A good binder for this target has to solve a mixed surface. Greasy patches built around W94, F110, V126 and V129 call for nonpolar side chains, but charged residues run right alongside them: the acids E90, E91 and E122, and the lysines K121 and K135. A side chain that suits one neighbor may sit badly beside the next.

The target is an RsbT co-antagonist protein rsbRD N-terminal domain-containing protein from Balneolaceae, possibly shown here as a single domain. Everything below, contacts and outcomes alike, comes from computed structures; nothing has been measured in a lab.

Target sequence: MNLNNLLRSDRQEIIDWASESLARCPLKHYRESDPEENKERLSRLFDLAESCIHTKNLIPMMEYSKKIGEERYRQHFDLEEVHVAFNVLEEAIWTKITEKVEPKYYPQAFGMVSTVLGFGKETLAVTYVSLSSQKGKMKSLNLSGMFQSS

The binder is a 92-residue minibinder that meets the target mainly through its helices 2 and 3.

Starting binder: NNLLDLAKLVDNDPNVPAWMRHRIRRLLEILEEFIEEFKEDNGGGFTDEQKKAIRQYLGVIKSDFDLFGPLGFDFSDFFDEIKDVVEEILDQ

Predicted structure:
Amino acid sequence: MNLNNLLRSDRQEIIDWASESLARCPLKHYRESDPEENKERLSRLFDLAESCIHTKNLIPMMEYSKKIGEERYRQHFDLEEVHVAFNVLEEAIWTKITEKVEPKYYPQAFGMVSTVLGFGKETLAVTYVSLSSQKGKMKSLNLSGMFQSS
Amino acid sequence: NNLLDLAKLVDNDPNVPAWMRHRIRRLLEILEEFIEEFKEDNGGGFTDEQKKAIRQYLGVIKSDFDLFGPLGFDFSDFFDEIKDVVEEILDQ
Repeated sequence: MNLNNLLRSDRQEIIDWASESLARCPLKHYRESDPEENKERLSRLFDLAESCIHTKNLIPMMEYSKKIGEERYRQHFDLEEVHVAFNVLEEAIWTKITEKVEPKYYPQAFGMVSTVLGFGKETLAVTYVSLSSQKGKMKSLNLSGMFQSS
Repeated sequence: NNLLDLAKLVDNDPNVPAWMRHRIRRLLEILEEFIEEFKEDNGGGFTDEQKKAIRQYLGVIKSDFDLFGPLGFDFSDFFDEIKDVVEEILDQ
């Protein structure tokens, strides 16, 4: 099974797994959060990631990650707490890749997921560091070579 | 520059998948950019807020490295080297 078919066919199972992982998170804001809102946010992140993988366009992920980073910073989330949603989703997709993708295609499948969700996490980190240090805008992230295959 | 030298060690490791090497290189490049920009702002020193921000980003790097564990890649010693370099820089 290729990555695009996997994301389409297993969408709900991936989101449910990630949502269950997030519900077990011991961090303050997730222990106090509404599980249905978290699942909706994971669903939006999944759909965004799938779209970015399909189009090979990171701009929507950059825009989303800057927006959510600014919102969570104002809500006093630690950066680690914001990353957990990305991490649980990435881990759930990686688990599906190991189960359903042929090993010869692992580099492409893992590479695409890591590029898109990793970039989202990079953008969150840059946003948080800029806000917490009261620093002006940081140098723009380099998008060159983000979708290299090996 | 010690951080870029550490990035080269991973870039040259044939046992690490190319996508993973790329991810790690980007994390270290971003870390270096934070450090360089903050040094320029303060003439070589770091405020307490800047140190906290850099240490928060170290936590992000550790979290990413921990995700590689189930895939069979243990970067805990490598992360400790990164942390040691950064803490030495921040103590200047």

Each mutant is compared with the parent, meaning the best design so far. A mutant becomes the new parent only if it is predicted to be better.

## F38->Q with L67->V

Q: In the parent, binder F38 on helix 2 packs against target V129 and S133, while binder L67 on helix 3 packs against target N87 and W94. Do F38->Q and L67->V together undermine what the parent already does well against the target?

A: Yes, by a wide margin, the prediction says. The modelled complex no longer settles into a placement worth trusting, so there are no new contacts to read. Glutamine is polar where phenylalanine was greasy, and valine is smaller than leucine, so a loss of nonpolar contact is a fair inference. The pair was changed together, so neither substitution can be blamed alone.

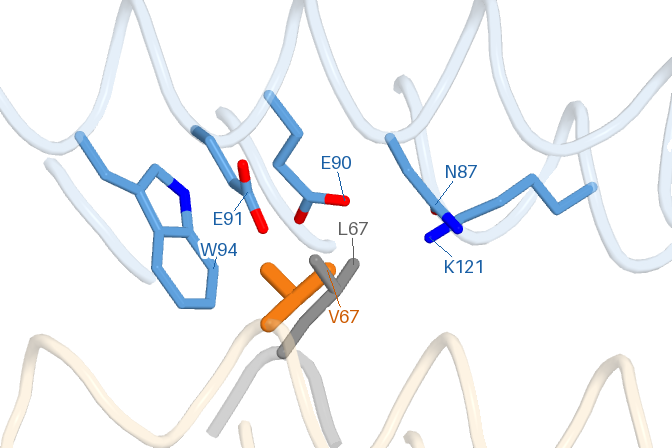
L67->V on the binder, with target residues N87, E90, E91, W94 and K121; the old side chain is gray, the new one orange and the target blue. Here and below, any dashes link polar atoms that lie close in one sampled model; the description keeps to bonds found in a majority of the models.

## R23->Q

Q: Binder R23 on helix 2 sits near target K121, positive beside positive, with no favorable contact to show for it. Is R23->Q likely to strengthen binding?

A: No, it probably weakens it. Q23 is modelled with a hydrogen bond to target S114, and the like-charge pairing is gone, yet the mutant is still predicted to be worse. The contacts don't explain this result.

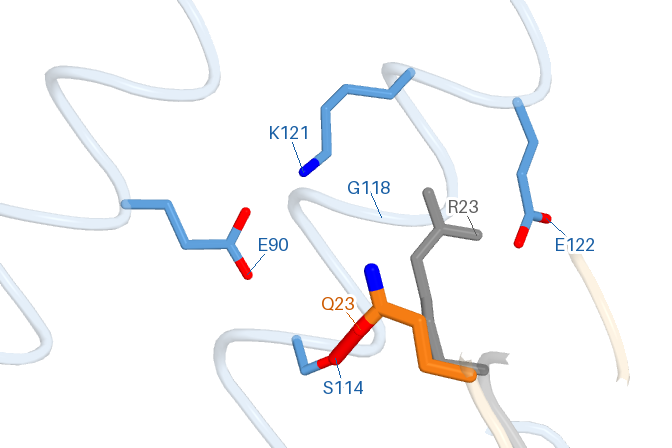
R23->Q on the binder, with target residues E90, S114, G118, K121 and E122.

## A18->P

Q: Binder A18, near the start of helix 2, makes a small contact with target S150. Does the A18->P mutant represent an improvement in predicted binding to the target?

A: No; predicted binding is neither better nor worse. P18 still rests against S150. Proline is often tolerated in the first turn of a helix, which may be why the change costs nothing visible. The parent stays as it is.

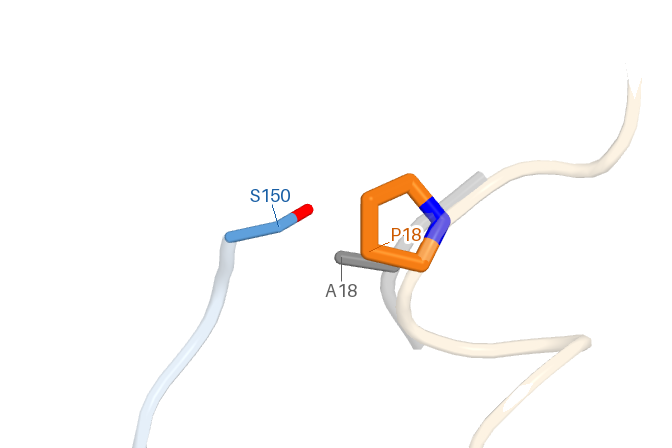
A18->P on the binder, with target residue S150.

## R23->E

Q: Position 23 again, this time with the charge reversed. The parent's R23 still has only the uneasy neighbor K121 on the target. I'd be glad to know whether R23->E is predicted to gain or lose affinity.

A: It loses affinity in the prediction, and heavily. E23 does form a hydrogen bond to target S114, but it also lies close to target E122. Two negative charges near each other probably repel, and one hydrogen bond seems not to make up for that.

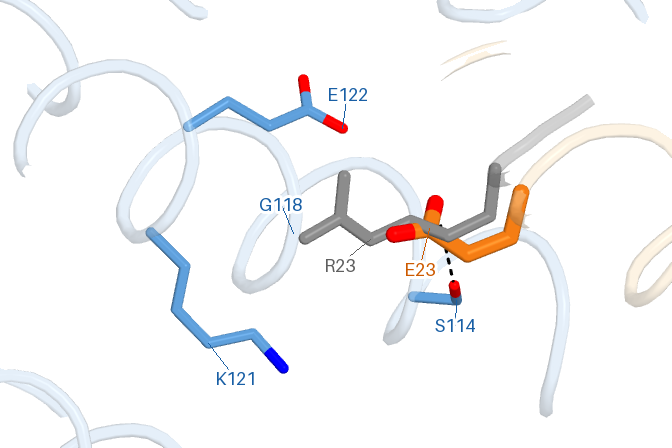
R23->E on the binder, with target residues S114, G118, K121 and E122.

## R23->F with Q56->R

Q: Here R23, near target K121, becomes a large aromatic, and binder Q56 on helix 3, which only grazes target L79 and S132, becomes a positive charge. Do R23->F and Q56->R undermine the parent's predicted hold on the target?

A: Yes, severely. The model finds no dependable placement for the mutant, so its contacts can't be compared. Phenylalanine brings no charge or hydrogen-bonding group to a polar neighborhood, which may hurt, but the two substitutions arrive together and their effects can't be separated.

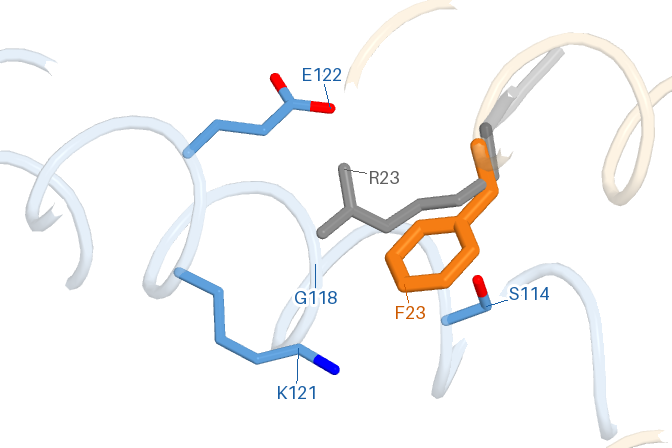
R23->F on the binder, with target residues S114, G118, K121 and E122.

## F38->L

Q: Binder F38 packs against target V129 and S133. Is swapping one greasy side chain for another, F38->L, likely to strengthen binding?

A: No, it is probably neutral. L38 packs against the same two target residues, while nearby binder E37 loses its packing against target K135. The likely reason for the even result is that leucine, like phenylalanine, is nonpolar and suits V129.

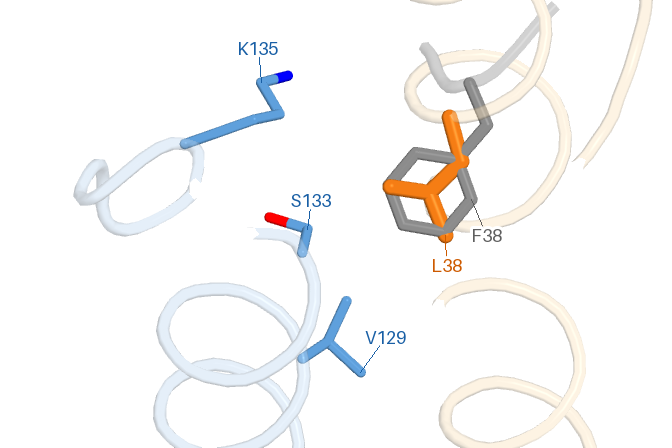
F38->L on the binder, with target residues V129, S133 and K135.

## W19->H with L67->F

Q: Binder W19 on helix 2 covers a broad patch of the target: W94, F110, G111 and S114. Binder L67 on helix 3 packs against target N87 and W94. Does the mutant carrying W19->H and L67->F represent an improvement in predicted binding?

A: No, it is a large regression. Once more the model gives no trustworthy placement. Histidine is smaller and more polar than tryptophan, so it probably covers less of that greasy patch. Since L67 changed too, the share of each substitution stays unknown.

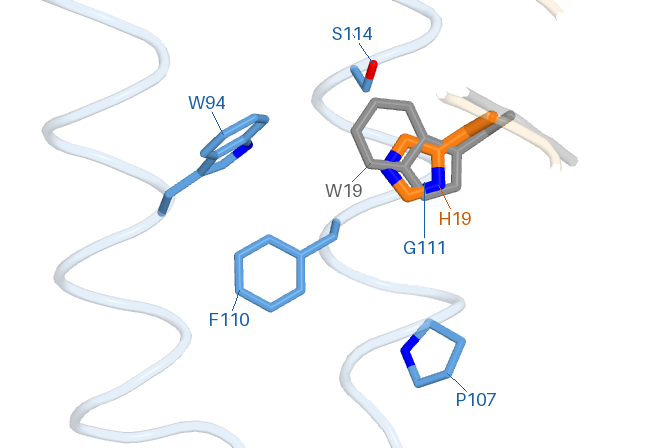
W19->H on the binder, with target residues W94, P107, F110, G111 and S114.

## R26->L

Q: Binder R26 on helix 2 is busy. It forms a salt bridge with target E122, packs against E122 and M146, and hydrogen-bonds to the backbone of target N142. Would R26->L be predicted to gain affinity over the parent, or lose it?

A: It loses a great deal in the prediction. L26 keeps only a glancing contact with M146, and binder E37 also stops packing against target K135. This substitution was made alone, so the inference is fairly direct: leucine has no charge to offer E122.

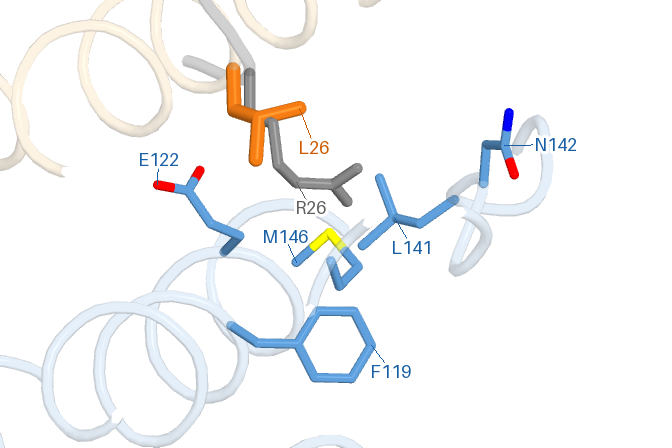
R26->L on the binder, with target residues F119, E122, L141, N142 and M146.

## I30->V

Q: Binder I30 on helix 2 packs against target E122 and L141. Does trimming it slightly, I30->V, undermine what the parent does well?

A: No, it keeps pace in the prediction. V30 still packs against E122 but no longer reaches L141. Valine is just a little smaller than isoleucine and equally nonpolar, which probably explains the small effect.

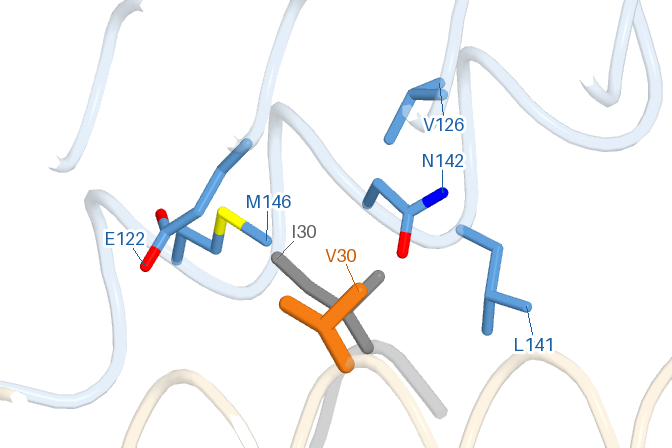
I30->V on the binder, with target residues E122, V126, L141, N142 and M146.

## E37->K

Q: Binder E37 on helix 2 forms a salt bridge with target K135 and packs against K135 and M138. Is E37->K likely to strengthen binding?

A: No, it probably weakens it. K37 still packs against M138, but its contacts with K135 are gone, and so is the salt bridge between binder D41 and K135. A lysine facing a lysine most likely repels where glutamate attracted.

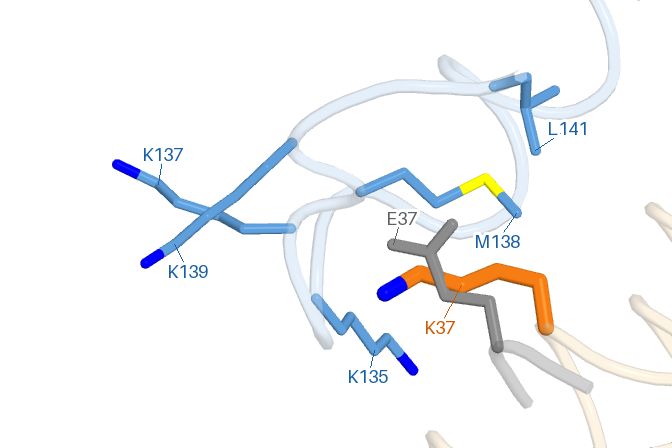
E37->K on the binder, with target residues K135, K137, M138, K139 and L141.

## L27->M with P70->R

Q: Neither binder L27 on helix 2 nor binder P70 on helix 3 has a steady contact with the target. Does the mutant with L27->M and P70->R represent an improvement in predicted binding?

A: Yes, an improvement, and it becomes the new parent. R70 now packs against target E91 and forms a salt bridge with it, and binder L67 also picks up packing against E91. M27 still touches nothing steadily. A positive charge beside an acid is a plausible source of the gain, but the two substitutions were never tested apart.

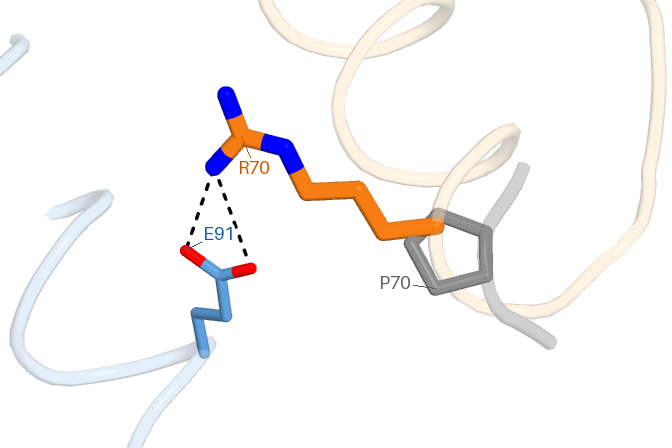
P70->R on the binder, with target residue E91.

## R23->Q on the new parent

Q: The same substitution returns in a changed setting. In the new parent, binder R23 forms a salt bridge with target E90 and a hydrogen bond to target S114, while still sitting near K121. Is R23->Q now predicted to gain affinity or lose it?

A: It gains affinity in the prediction, and the mutant becomes the parent. Q23 keeps the hydrogen bond to S114 and packs against it. Elsewhere, binder D41 gains a salt bridge with target K137, V60 packs against E80, and D64 hydrogen-bonds to H83. There are losses too: R26 gives up its contacts with N142 and M146, and I30 its contact with L141. Removing a positive charge near K121 may help, but that was equally true in the earlier test, which came out worse. The contacts don't settle why the setting matters.

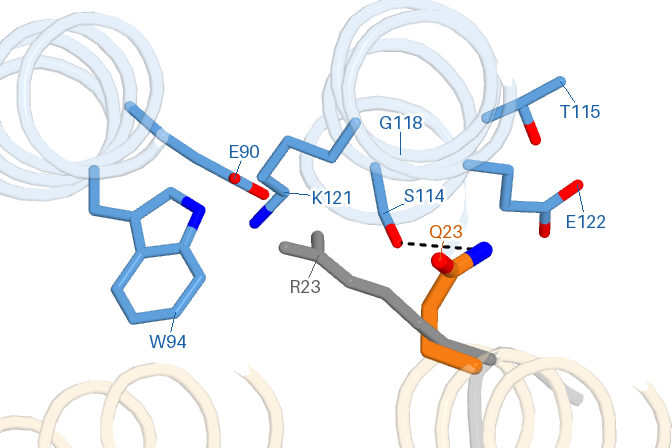
R23->Q on the binder, with target residues E90, W94, S114, T115, G118, K121 and E122.

## A53->V with D64->Q

Q: On helix 3, binder A53 packs against target V129, and binder D64 forms a salt bridge with target K121 and hydrogen bonds to H83 and N87. Do A53->V and D64->Q undermine the parent's predicted binding?

A: Yes, they undermine it. V53 still packs against V129, but Q64 has only a hydrogen bond to K121. The whole pose shifts, and binder D41 loses its salt bridge with K137 while S63 loses its hydrogen bond to N87. Neutral glutamine can't match aspartate's charge beside K121, a likely part of the cost, though the pair leaves the blame undivided.

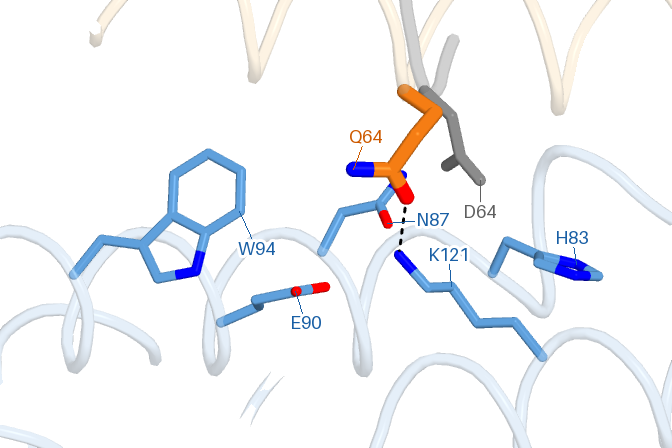
D64->Q on the binder, with target residues H83, N87, E90, W94 and K121.

## G59->V

Q: Binder G59 on helix 3 has no side chain to reach out with and no steady contact with the target. Is G59->V likely to strengthen binding?

A: No, probably neutral. V59 does pack against target E80, but a nonpolar side chain has little to offer a charged one, so the extra contact may be worth little.

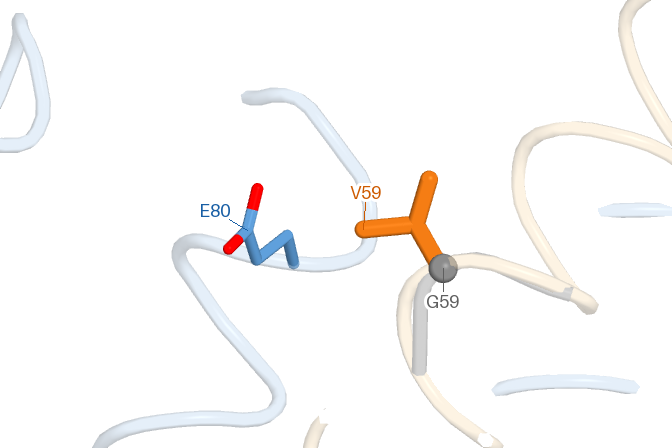
G59->V on the binder, with target residue E80.

## E37->D

Q: In the current parent, binder E37 no longer has a steady contact with the target. Does the E37->D mutant represent an improvement in predicted binding?

A: No; it comes out neither better nor worse. D37 has no steady contact either. The charge is unchanged and the side chain is only slightly shorter, so an even result is unsurprising.

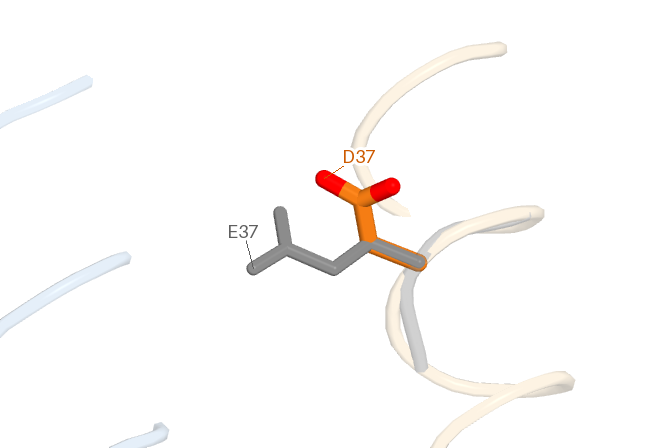
E37->D on the binder, with no target residue close enough to be drawn.

## E29->D

Q: Binder E29 on helix 2 also has no steady contact with the target. Does E29->D bring a predicted gain in affinity, or a loss?

A: Neither gain nor loss. D29 makes no steady contact, and the negative charge is kept. With nothing at the interface altered, there is little for the prediction to respond to.

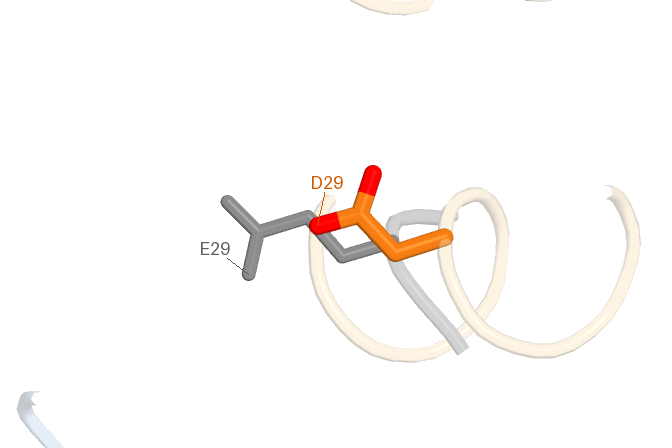
E29->D on the binder, with no target residue close enough to be drawn.

## F34->T with L67->K

Q: Binder F34 on helix 2 packs against target V126 and V129. Binder L67 packs against target N87, E91 and W94. Do F34->T and L67->K undermine what the parent does well?

A: Yes, badly, in the prediction. K67 looks busy, with a salt bridge to target E90 and a hydrogen bond to N87, though it also sits near K121. T34 keeps V129 but loses V126, and binder A53, V60 and R70 each lose a packing contact. Threonine is smaller and more polar than phenylalanine, so it probably fills the valine patch poorly. How much each substitution costs is unresolved.

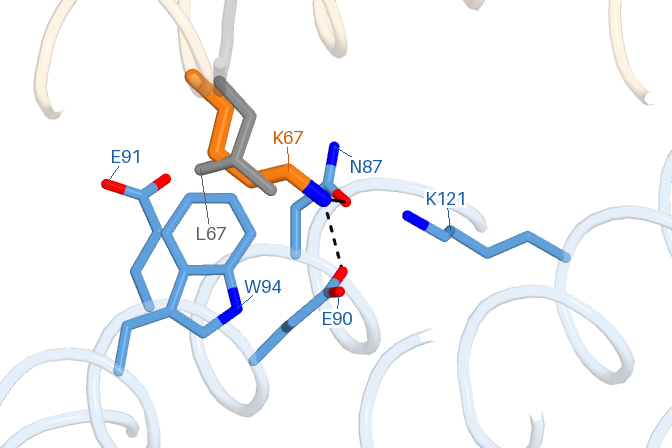
L67->K on the binder, with target residues N87, E90, E91, W94 and K121.

## Q23->N with L67->N

Q: Binder Q23 hydrogen-bonds to target S114 and packs against it, and binder L67 packs against target N87, E91 and W94. Are Q23->N and L67->N together likely to strengthen binding?

A: No, they probably weaken it, and by a lot. N23 keeps the hydrogen bond but not the packing. N67 holds on to W94 alone, and binder V60 loses E80. Asparagine is shorter than glutamine and more polar than leucine, so lost packing is the likely theme, with no way to split the cost.

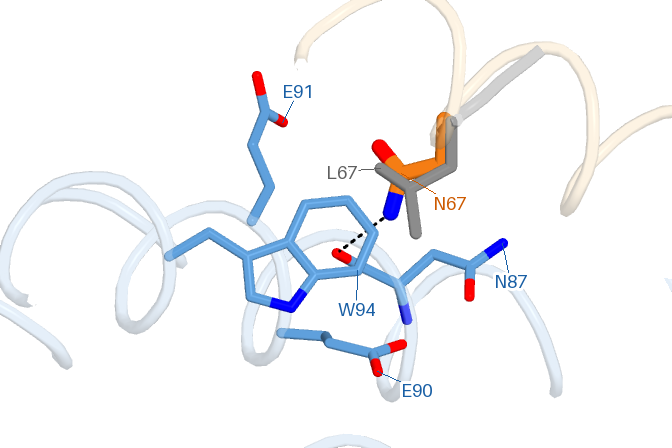
L67->N on the binder, with target residues N87, E90, E91 and W94.

## The design that comes out on top

The best design overall is the parent that carries L27->M, P70->R and R23->Q. It is predicted to be far better than the starting binder.

Final binder: NNLLDLAKLVDNDPNVPAWMRHQIRRMLEILEEFIEEFKEDNGGGFTDEQKKAIRQYLGVIKSDFDLFGRLGFDFSDFFDEIKDVVEEILDQ

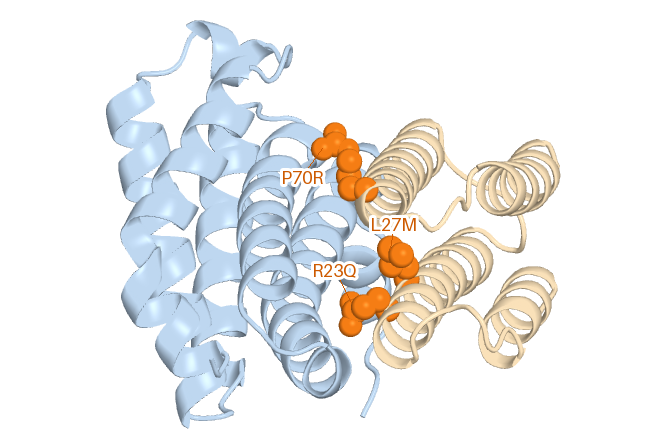
The whole final complex, with the target in pale blue, the binder in pale orange and the side chains that differ from the start as orange spheres.

## What this target wants from a binder

The predictions favor a greasy core flanked by well-matched charges. In the final model, binder W19, L67, F68 and L71 gather around target W94, and F34, F38 and A53 cover V129. Position 38 accepts leucine as well as phenylalanine, and position 30 accepts valine as well as isoleucine. Leucine looks the safest choice at 67: valine, phenylalanine, lysine and asparagine all came with large predicted losses, though always alongside a second substitution.

Charge needs matching residue by residue. The clearest case is R26, which faces target E122 and fares far worse as leucine. An arginine at 70 can pair with E91, and its arrival with L27->M coincides with a gain. An acid at 64 suits K121, although its replacement was tested only in a pair. At 37, lysine is unfavorable, while aspartate does as well as glutamate in the later parent.

Position 23 teaches caution. Glutamine is favored in the final setting but not in the original one, and glutamate is strongly disfavored in the original. The things to avoid are like charges facing each other, polar or undersized side chains in the greasy core, and the assumption that a new contact must mean a better binder.